The target, a Lacal_2735 family protein from Flavobacteriaceae: MFKFLRSESKKTPLAHLDELFKQTISKLPVNEQIAYCQRLIESSKYQLTQQCPKKDSSYLKGLILAADDEIQKLSSITTD

The starting nanobody, numbered sequentially along its chain: QVQLVESGGGLVQAGGSLRLSCAASRYSLSLVTTAWFRRAPGKEREFVAAIRRNGDSTYYADSVKGRFTISRDHAKNTVSLQMNSLRPEDTAVYYCAIAPGLFPVFSEQTMLYWGQGTRVTVSA

The two are predicted to dock like this:
Amino acid sequence: MFKFLRSESKKTPLAHLDELFKQTISKLPVNEQIAYCQRLIESSKYQLTQQCPKKDSSYLKGLILAADDEIQKLSSITTD
Amino acid sequence: QVQLVESGGGLVQAGGSLRLSCAASRYSLSLVTTAWFRRAPGKEREFVAAIRRNGDSTYYADSVKGRFTISRDHAKNTVSLQMNSLRPEDTAVYYCAIAPGLFPVFSEQTMLYWGQGTRVTVSA
């Protein structure tokens, strides 16, 4: 029980994990940022279905979480 | 939108050479891994070569090792594929694509953006 409660809210921002996002994508229109994040998630999930080292799996899972969080933030900006 | 543009395709005789170029207009290719893929008629797109961001490492499919060389010109913000000793089986549409610099596997499904492709035809 205490295990699930401890780990649920810690997220690394996407800009800290992805230099292309930091330097370029984050300056584009919001819809293009969302599309990029969606593509990044799809690509990262595909890599996880392939056999990969534990270090790479942790990196890919971090990207998925960070990109999903970014989509949620960006979607709240575009909501009308 | 992030955009990639390939150039340098054409018709060449077997044994000849061709140099393909991939350019990005709105970001530095030093931020990403750039890869070349190709699609021959009736086949799936296959990996050809890749260069890690900053030129740290290059990778080649076994079928092109020793004949093809991938390189980056940082000043021109381009990645090139020098193709020597061309064979009819190298006939394909060649695409450049990018992925995050730390992605471990180079496959069609893991690339983030693709160019439109440039056609290479190698005649016997």

All structures and binding effects described here are model predictions, not experimental findings.

Problem 1. The starting nanobody is the first template. Its CDR3 residue P104 rests against target Q47 and D56. How does P104R affect the thermodynamic favourability of binding?

Solution. Predicted favourability is essentially unaffected, so the template stays. R104 makes a salt bridge with target D56 and a backbone hydrogen bond to Q47. Binder V105 gains target Q50 while binder F103 loses L40, so gains and losses may cancel.

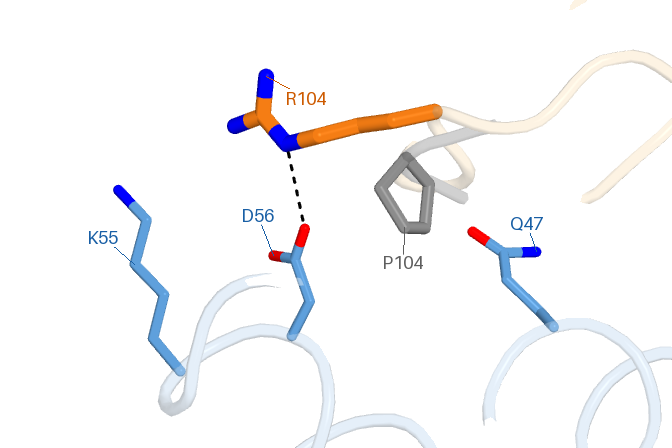
P104R beside target Q47, K55 and D56, with the old side chain gray, the new one orange and target residues blue. In every panel, a dashed line is a polar contact in that particular model; the description keeps to bonds found in a majority of the models.

Problem 2. In CDR3, Y113 lies against target Y36 and R39. Is Y113F an upgrade over the template for binding?

Solution. No, it is predicted to be a sideways move and is not kept. F113 holds on to target Y36 and trades R39 for I25. The aromatic ring appears sufficient here, with or without its hydroxyl.

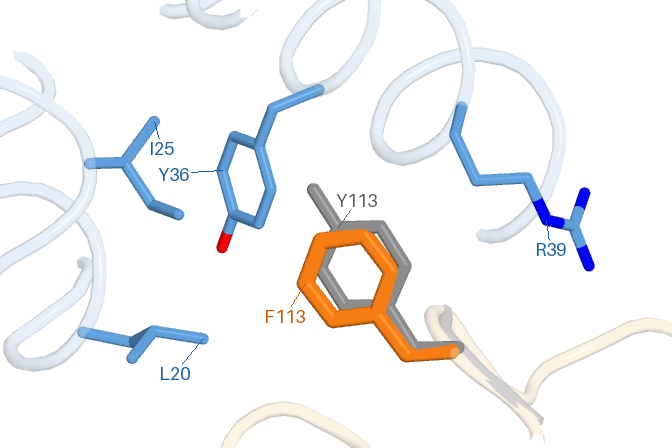
Y113F with target L20, I25, Y36 and R39.

Problem 3. T110 in CDR3 contacts target Y46 and Q47 and makes a backbone hydrogen bond to S43. How does T110H alter the way the binder recognises the target?

Solution. Predicted recognition worsens sharply, and T110 stays. The mutant cannot be placed reliably on the target, so its contacts are unknown. A rigid imidazole ring may be too bulky where the small threonine meets the helix.

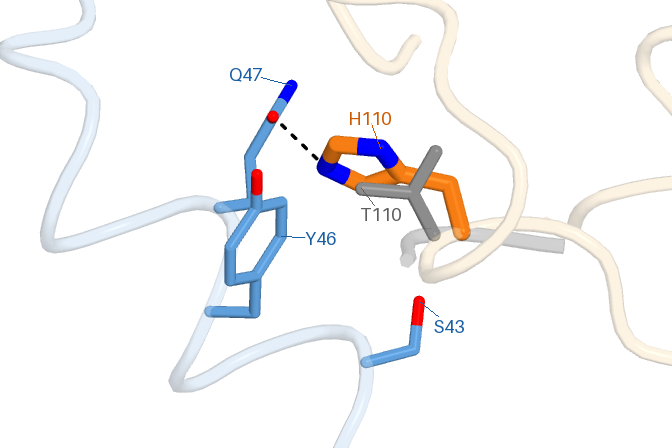
T110H with target S43, Y46 and Q47.

Problem 4. G101 in CDR3 has no consistent contact with the target. What does G101P do to the favourability of binding?

Solution. It goes up in the prediction, and G101P joins the template. P101 also lacks a stable contact, but binder F103 now reaches target S44, and binder M111 gains a backbone hydrogen bond to target R39. Proline restricts a backbone that glycine leaves flexible, so it may hold the loop in a shape suited to binding.

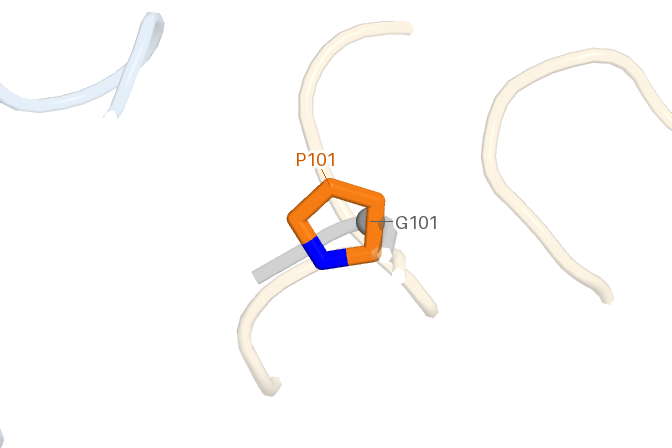
G101P, with no target residue near enough to be drawn.

Problem 5. In the new template, binder T110 sits against target Y46 and Q47. Is T110K an upgrade?

Solution. No, it is a predicted downgrade and is set aside. K110 keeps both contacts and makes a backbone hydrogen bond to target S43, but other loop contacts shift, with binder F103 losing target S43 and S44. As with histidine, a larger side chain seems to fit poorly, although flexible lysine may adapt more easily.

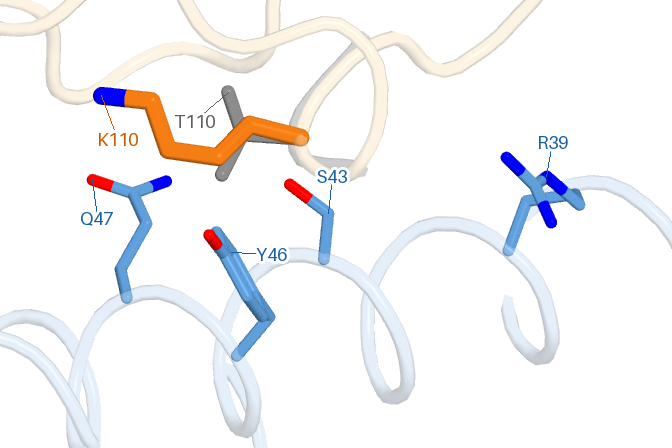
T110K with target R39, S43, Y46 and Q47.

Problem 6. CDR3 residues Q109 and M111 each make a backbone hydrogen bond to target R39, and Q109 also leans on Y46. How does Q109G+M111Y alter recognition?

Solution. Modelled recognition becomes much worse, and neither mutation is kept. Both bonds to target R39 vanish. G109 only grazes target S43 and Y46, and Y111 hardly reaches S43. Glycine's flexibility or tyrosine's bulk could unsettle this stretch, but the trial cannot separate them.

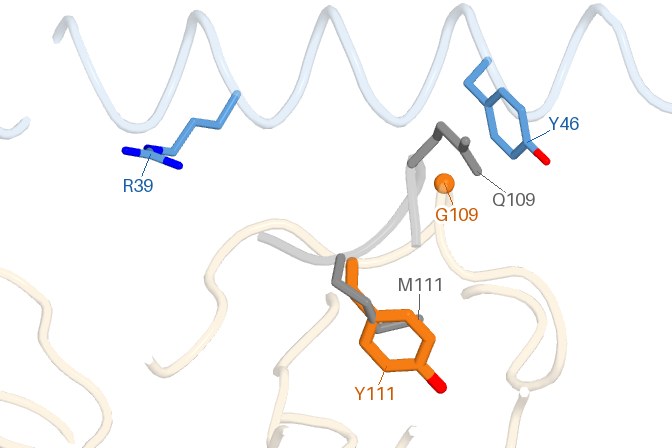
Q109G+M111Y with target R39 and Y46.

Problem 7. L112 in CDR3 nestles among target Y36, R39 and L40. How is the favourability of binding affected by L112F?

Solution. It is predicted to fall steeply, so leucine stays. F112 touches the same residues and adds target S43, while binder F103 loses target S44. The ring is probably too wide for this site on the helix: touching more residues need not mean fitting better.

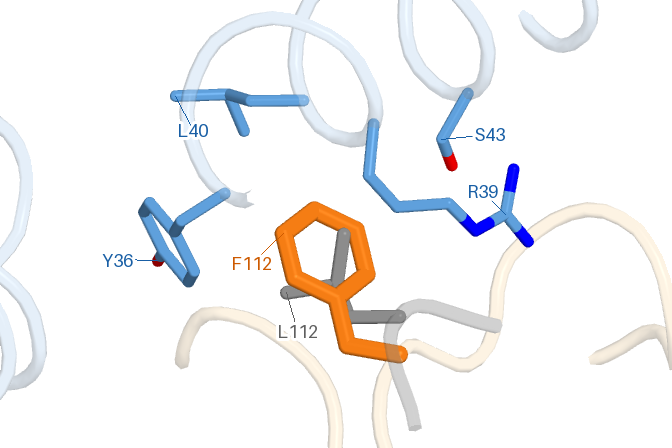
L112F with target Y36, R39, L40 and S43.

Problem 8. L31 in CDR1 contacts target E19, L20 and Q23, while R53 in CDR2 has no lasting target contact. Is L31I+R53K an upgrade over the template?

Solution. Yes, it is a predicted upgrade, and both mutations are carried forward. I31 keeps the same partners, and K53 still has none. In CDR3, P101 gains target D18 and Y59, and L102 gains target D56, while F103 loses its packing with target S43, S44 and Q47. A subtle reseating of the binder may explain the gain, but neither mutation can be credited alone.

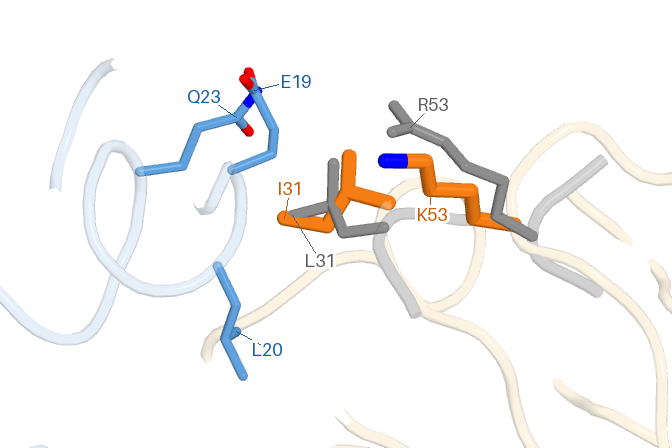
L31I+R53K with target E19, L20 and Q23.

Problem 9. L102 in CDR3 now lies against target D56, Y59 and L60. How does L102V change the way the target is recognised?

Solution. Predicted recognition is about the same, and the template keeps leucine. V102 retains those partners and adds a backbone hydrogen bond to target Q47, while binder P104 gains target C52 and D56. A shorter hydrophobic side chain seems to cover this patch adequately.

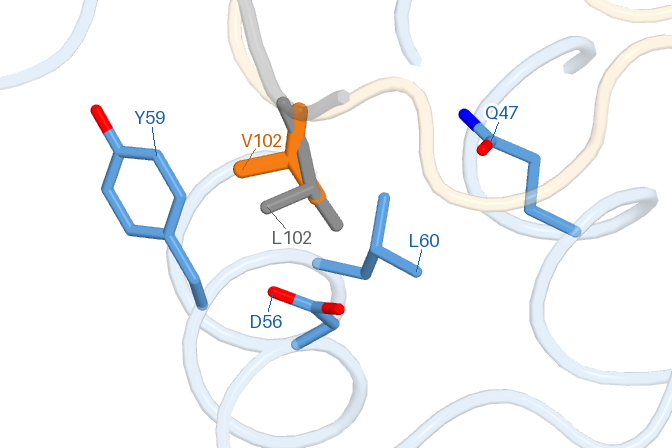
L102V with target Q47, D56, Y59 and L60.

Problem 10. Binder L102 contacts target D56, Y59 and L60, and its neighbour F103 only brushes target Q47. Does L102K+F103V make binding more or less favourable?

Solution. Computed favourability hardly moves, and the pair is not adopted. K102 keeps leucine's partners and forms a salt bridge with target D56, V103 stays marginal, and binder P101 loses target Y59. Lysine's hydrocarbon stem can probably stand in for leucine, while the cost of removing water from the charges may offset the bridge.

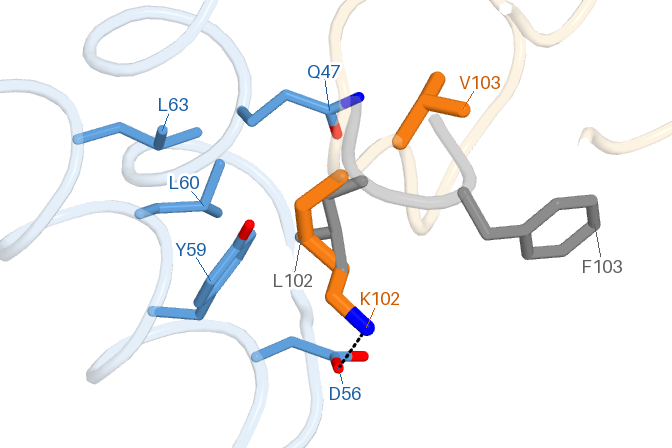
L102K+F103V with target Q47, D56, Y59, L60 and L63.

Problem 11. S107 in CDR3 makes only glancing contact with target Y46. Is S107L an upgrade for binding?

Solution. No, the prediction is a large downgrade, and serine stays. L107 merely skims target Y46 and Q50. Binder F103 gains contacts, but binder P101 loses target D18 and Y59, and binder L102 loses target D56. The small polar residue may support a loop shape that leucine disturbs.

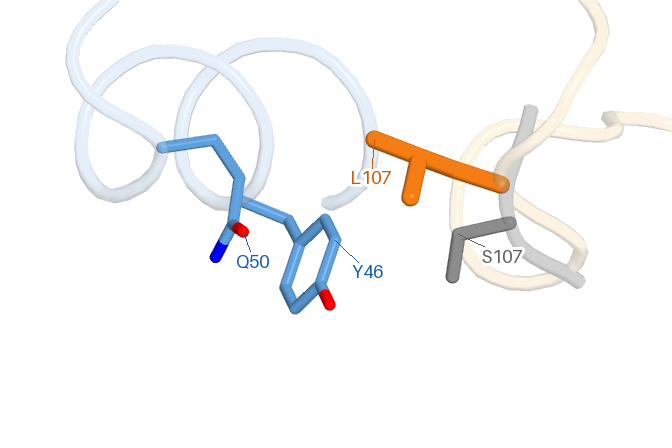
S107L with target Y46 and Q50.

Problem 12. Binder T110 contacts target Y46 and Q47, with a backbone hydrogen bond to S43. Binder L112 contacts target Y36, R39 and L40, with a backbone hydrogen bond to R39. How does T110V+L112S alter recognition?

Solution. Recognition is predicted to worsen greatly, so the template stands. V110 still lies against target S43, Y46 and Q47 but loses the hydrogen bond, and S112 scarcely reaches target Y36 and R39. Lost hydrophobic packing at 112 is a plausible cause, though valine may share the blame.

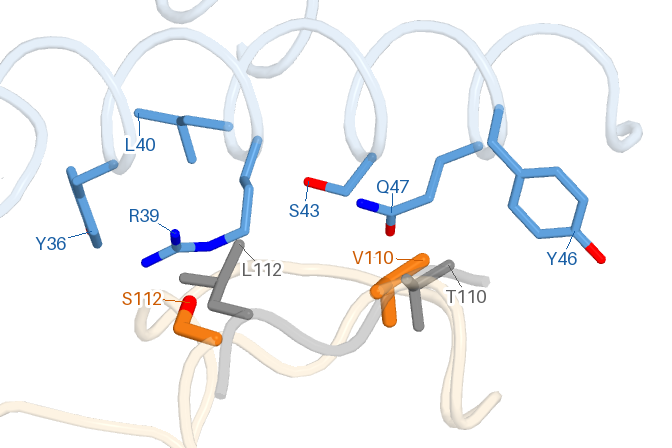
T110V+L112S with target Y36, R39, L40, S43, Y46 and Q47.

Problem 13. Binder L112 again starts among target Y36, R39 and L40. How does L112M affect the thermodynamic favourability of binding?

Solution. It is effectively unchanged in the model, and leucine is retained. M112 reaches the same residues, though without the backbone hydrogen bond to target R39. Methionine is hydrophobic, flexible and close to leucine in volume, so it can probably settle where phenylalanine cannot.

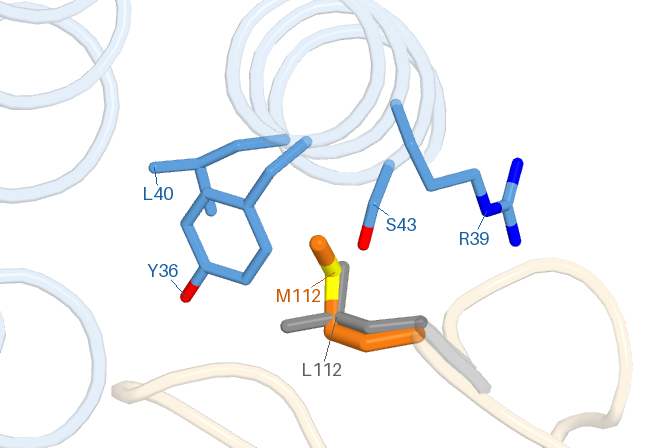
L112M with target Y36, R39, L40 and S43.

Problem 14. Binder P101 touches target D18 and Y59, while binder L112 occupies its site at target Y36, R39 and L40. Is P101F+L112D an upgrade over the template?

Solution. No, it is a severe predicted downgrade, and both mutations are dropped. F101 reaches target L40, Y59, L60 and L63, but D112 is left with only faint contacts, and binder L102 loses target D56 and Y59. Aspartate probably suits the largely hydrophobic site poorly, despite the nearby arginine. Losing proline's rigidity may also contribute.

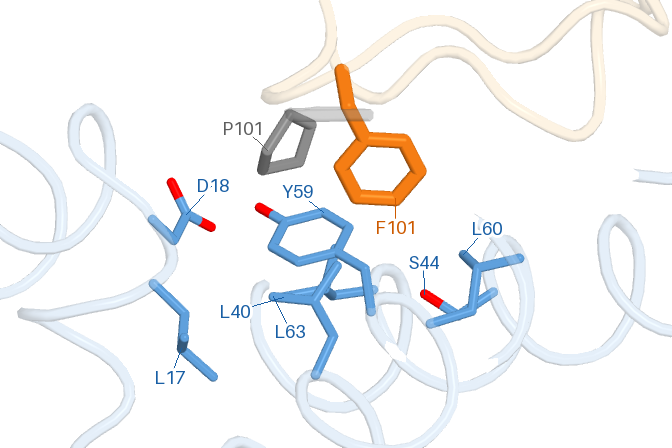
P101F with target L17, D18, L40, S44, Y59, L60 and L63.

Problem 15. In CDR3, V105 rests on target Q50 and Q109 on target Y46. What does V105Y+Q109L do to recognition?

Solution. Modelled recognition is much as before, and the template is unchanged. Both contacts persist, and Y105 adds hydrogen bonds to the backbone of target Q50 and Q51. These may simply replace bonds to water, although opposing effects of the two mutations cannot be excluded.

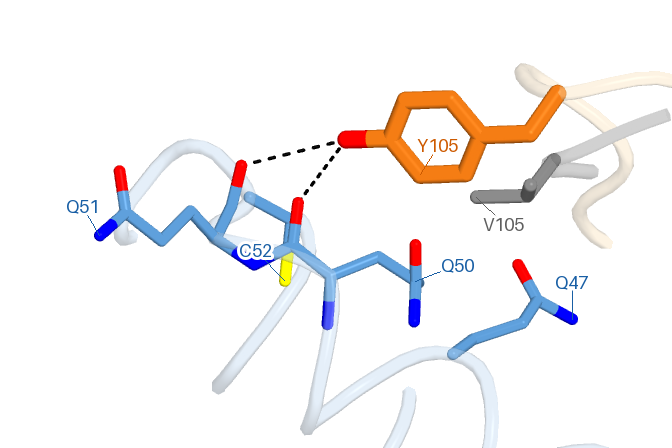
V105Y with target Q47, Q50, Q51 and C52.

Problem 16. In the current template, CDR3 residue M111 has no persistent target contact. How is the favourability of binding affected by M111D?

Solution. Predicted favourability drops sharply, and methionine stays. Binder D111, E108 and Q109 gain backbone hydrogen bonds to target R39, while binder L112 loses its own and binder P101 loses target D18. These contacts do not explain so large a drop. Methionine may support the loop from within the binder, which would also fit the earlier trial containing M111Y.

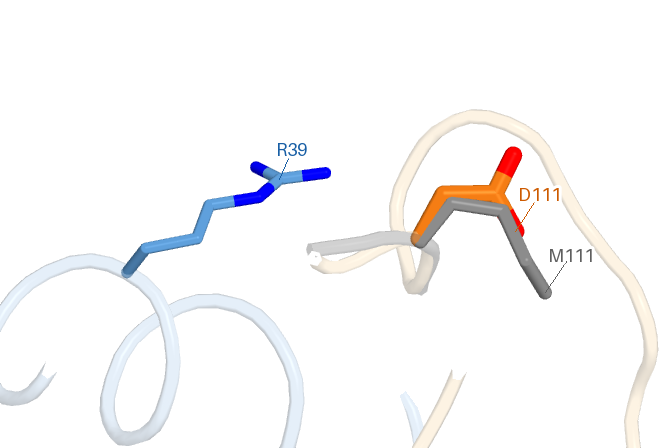
M111D with target R39.

Problem 17. Binder L112 sits against target Y36, R39 and L40, with its backbone hydrogen bond to R39. Is L112I an upgrade?

Solution. No, it is a computed downgrade and is not kept. I112 has the same neighbours but loses the hydrogen bond, and binder P101 and L102 lose contacts as P100 and F103 gain others. Methionine gives up that bond without a predicted penalty, so the likelier cause is isoleucine's branching next to the backbone.

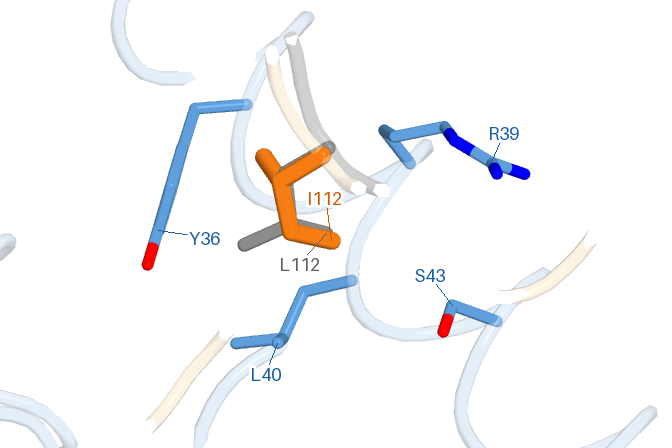
L112I with target Y36, R39, L40 and S43.

Problem 18. Y27 in CDR1 lies across target L20 and T24. How does Y27S alter the way the binder recognises the target?

Solution. Predicted recognition improves, and Y27S enters the template. S27 only just reaches target L20 and T24, and no new contact appears elsewhere, so the contacts do not account for the gain. Perhaps the bulky ring carries a cost in strain that serine avoids.

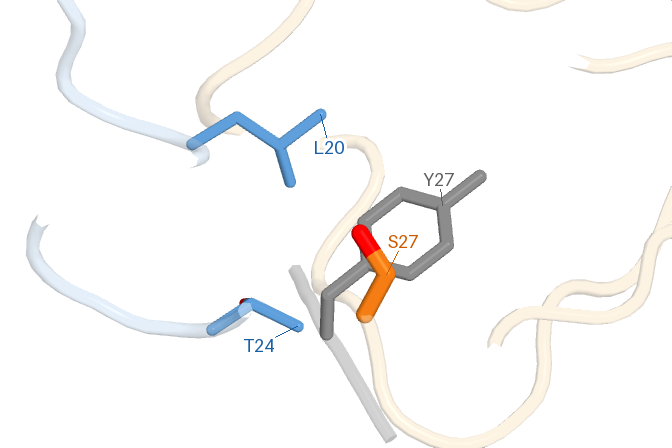
Y27S with target L20 and T24.

Problem 19. R26 in CDR1 lightly brushes target T24. What does R26L do to the favourability of binding?

Solution. It is predicted to stay about level, so arginine remains. L26 settles against target L20 and T24. Together with Y27S, this suggests that extra packing from these two binder positions is worth little.

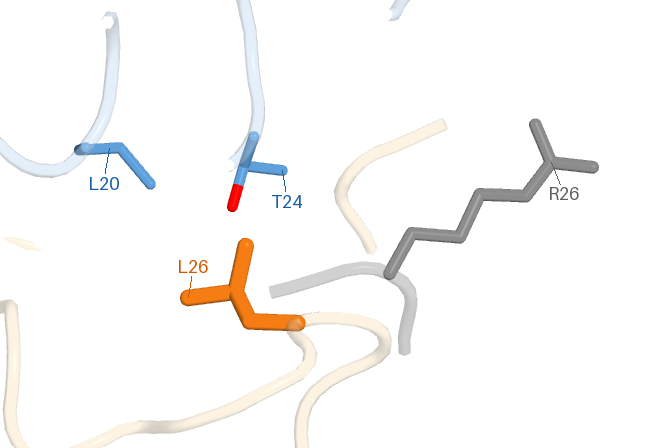
R26L with target L20 and T24.

The best design overall carries Y27S+L31I+R53K+G101P. It is predicted to bind far better than the starting nanobody, and its interface is modelled with confidence.

Its sequence: QVQLVESGGGLVQAGGSLRLSCAASRSSLSIVTTAWFRRAPGKEREFVAAIRKNGDSTYYADSVKGRFTISRDHAKNTVSLQMNSLRPEDTAVYYCAIAPPLFPVFSEQTMLYWGQGTRVTVSA

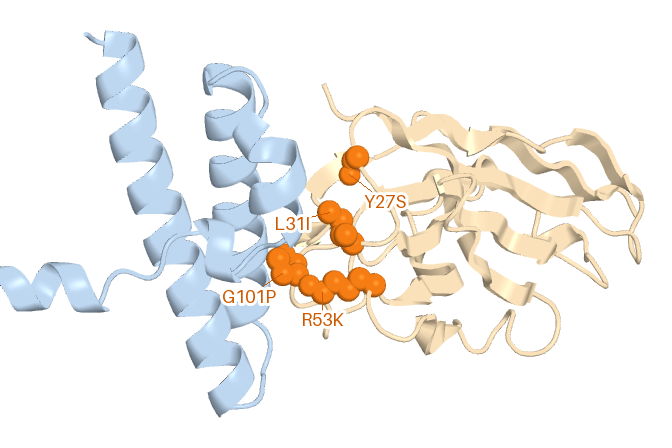
The whole final complex, with the target pale blue, the binder pale orange and the side chains that differ from the start as orange spheres.

The predictions favour a binder whose CDR3 fits closely along the target helix running from Y36 to Q47. Binder position 112, set among target Y36, R39 and L40, wants a medium-sized hydrophobic side chain that does not branch next to the backbone, either leucine or methionine. Position 110 does best with compact threonine against target S43, Y46 and Q47, and position 113 accepts tyrosine or phenylalanine beside target Y36. Proline is preferred to glycine at 101, where it ends up against target D18, Y59 and L63. Binder S107 and M111 are worth keeping despite little direct contact, probably because they shape the loop.

There is more freedom at binder position 102, where leucine, valine or lysine (tried with F103V) covers target D56, Y59 and L60, and at 105 and 109, which together accept tyrosine and leucine. In CDR1, the favoured design places I31 against target E19, L20 and Q23, with V32 also on L20, and has serine rather than tyrosine at 27.

The predictions argue against histidine or lysine at binder position 110, phenylalanine or isoleucine at 112, leucine at 107 and aspartate at 111. Small polar or acidic residues at 112, glycine at 109 and tyrosine at 111 are also suspect, though each appears only in a paired mutation. Added salt bridges to target D56 bring no clear predicted gain, and side-chain fit and loop shape appear to matter more than extra contacts.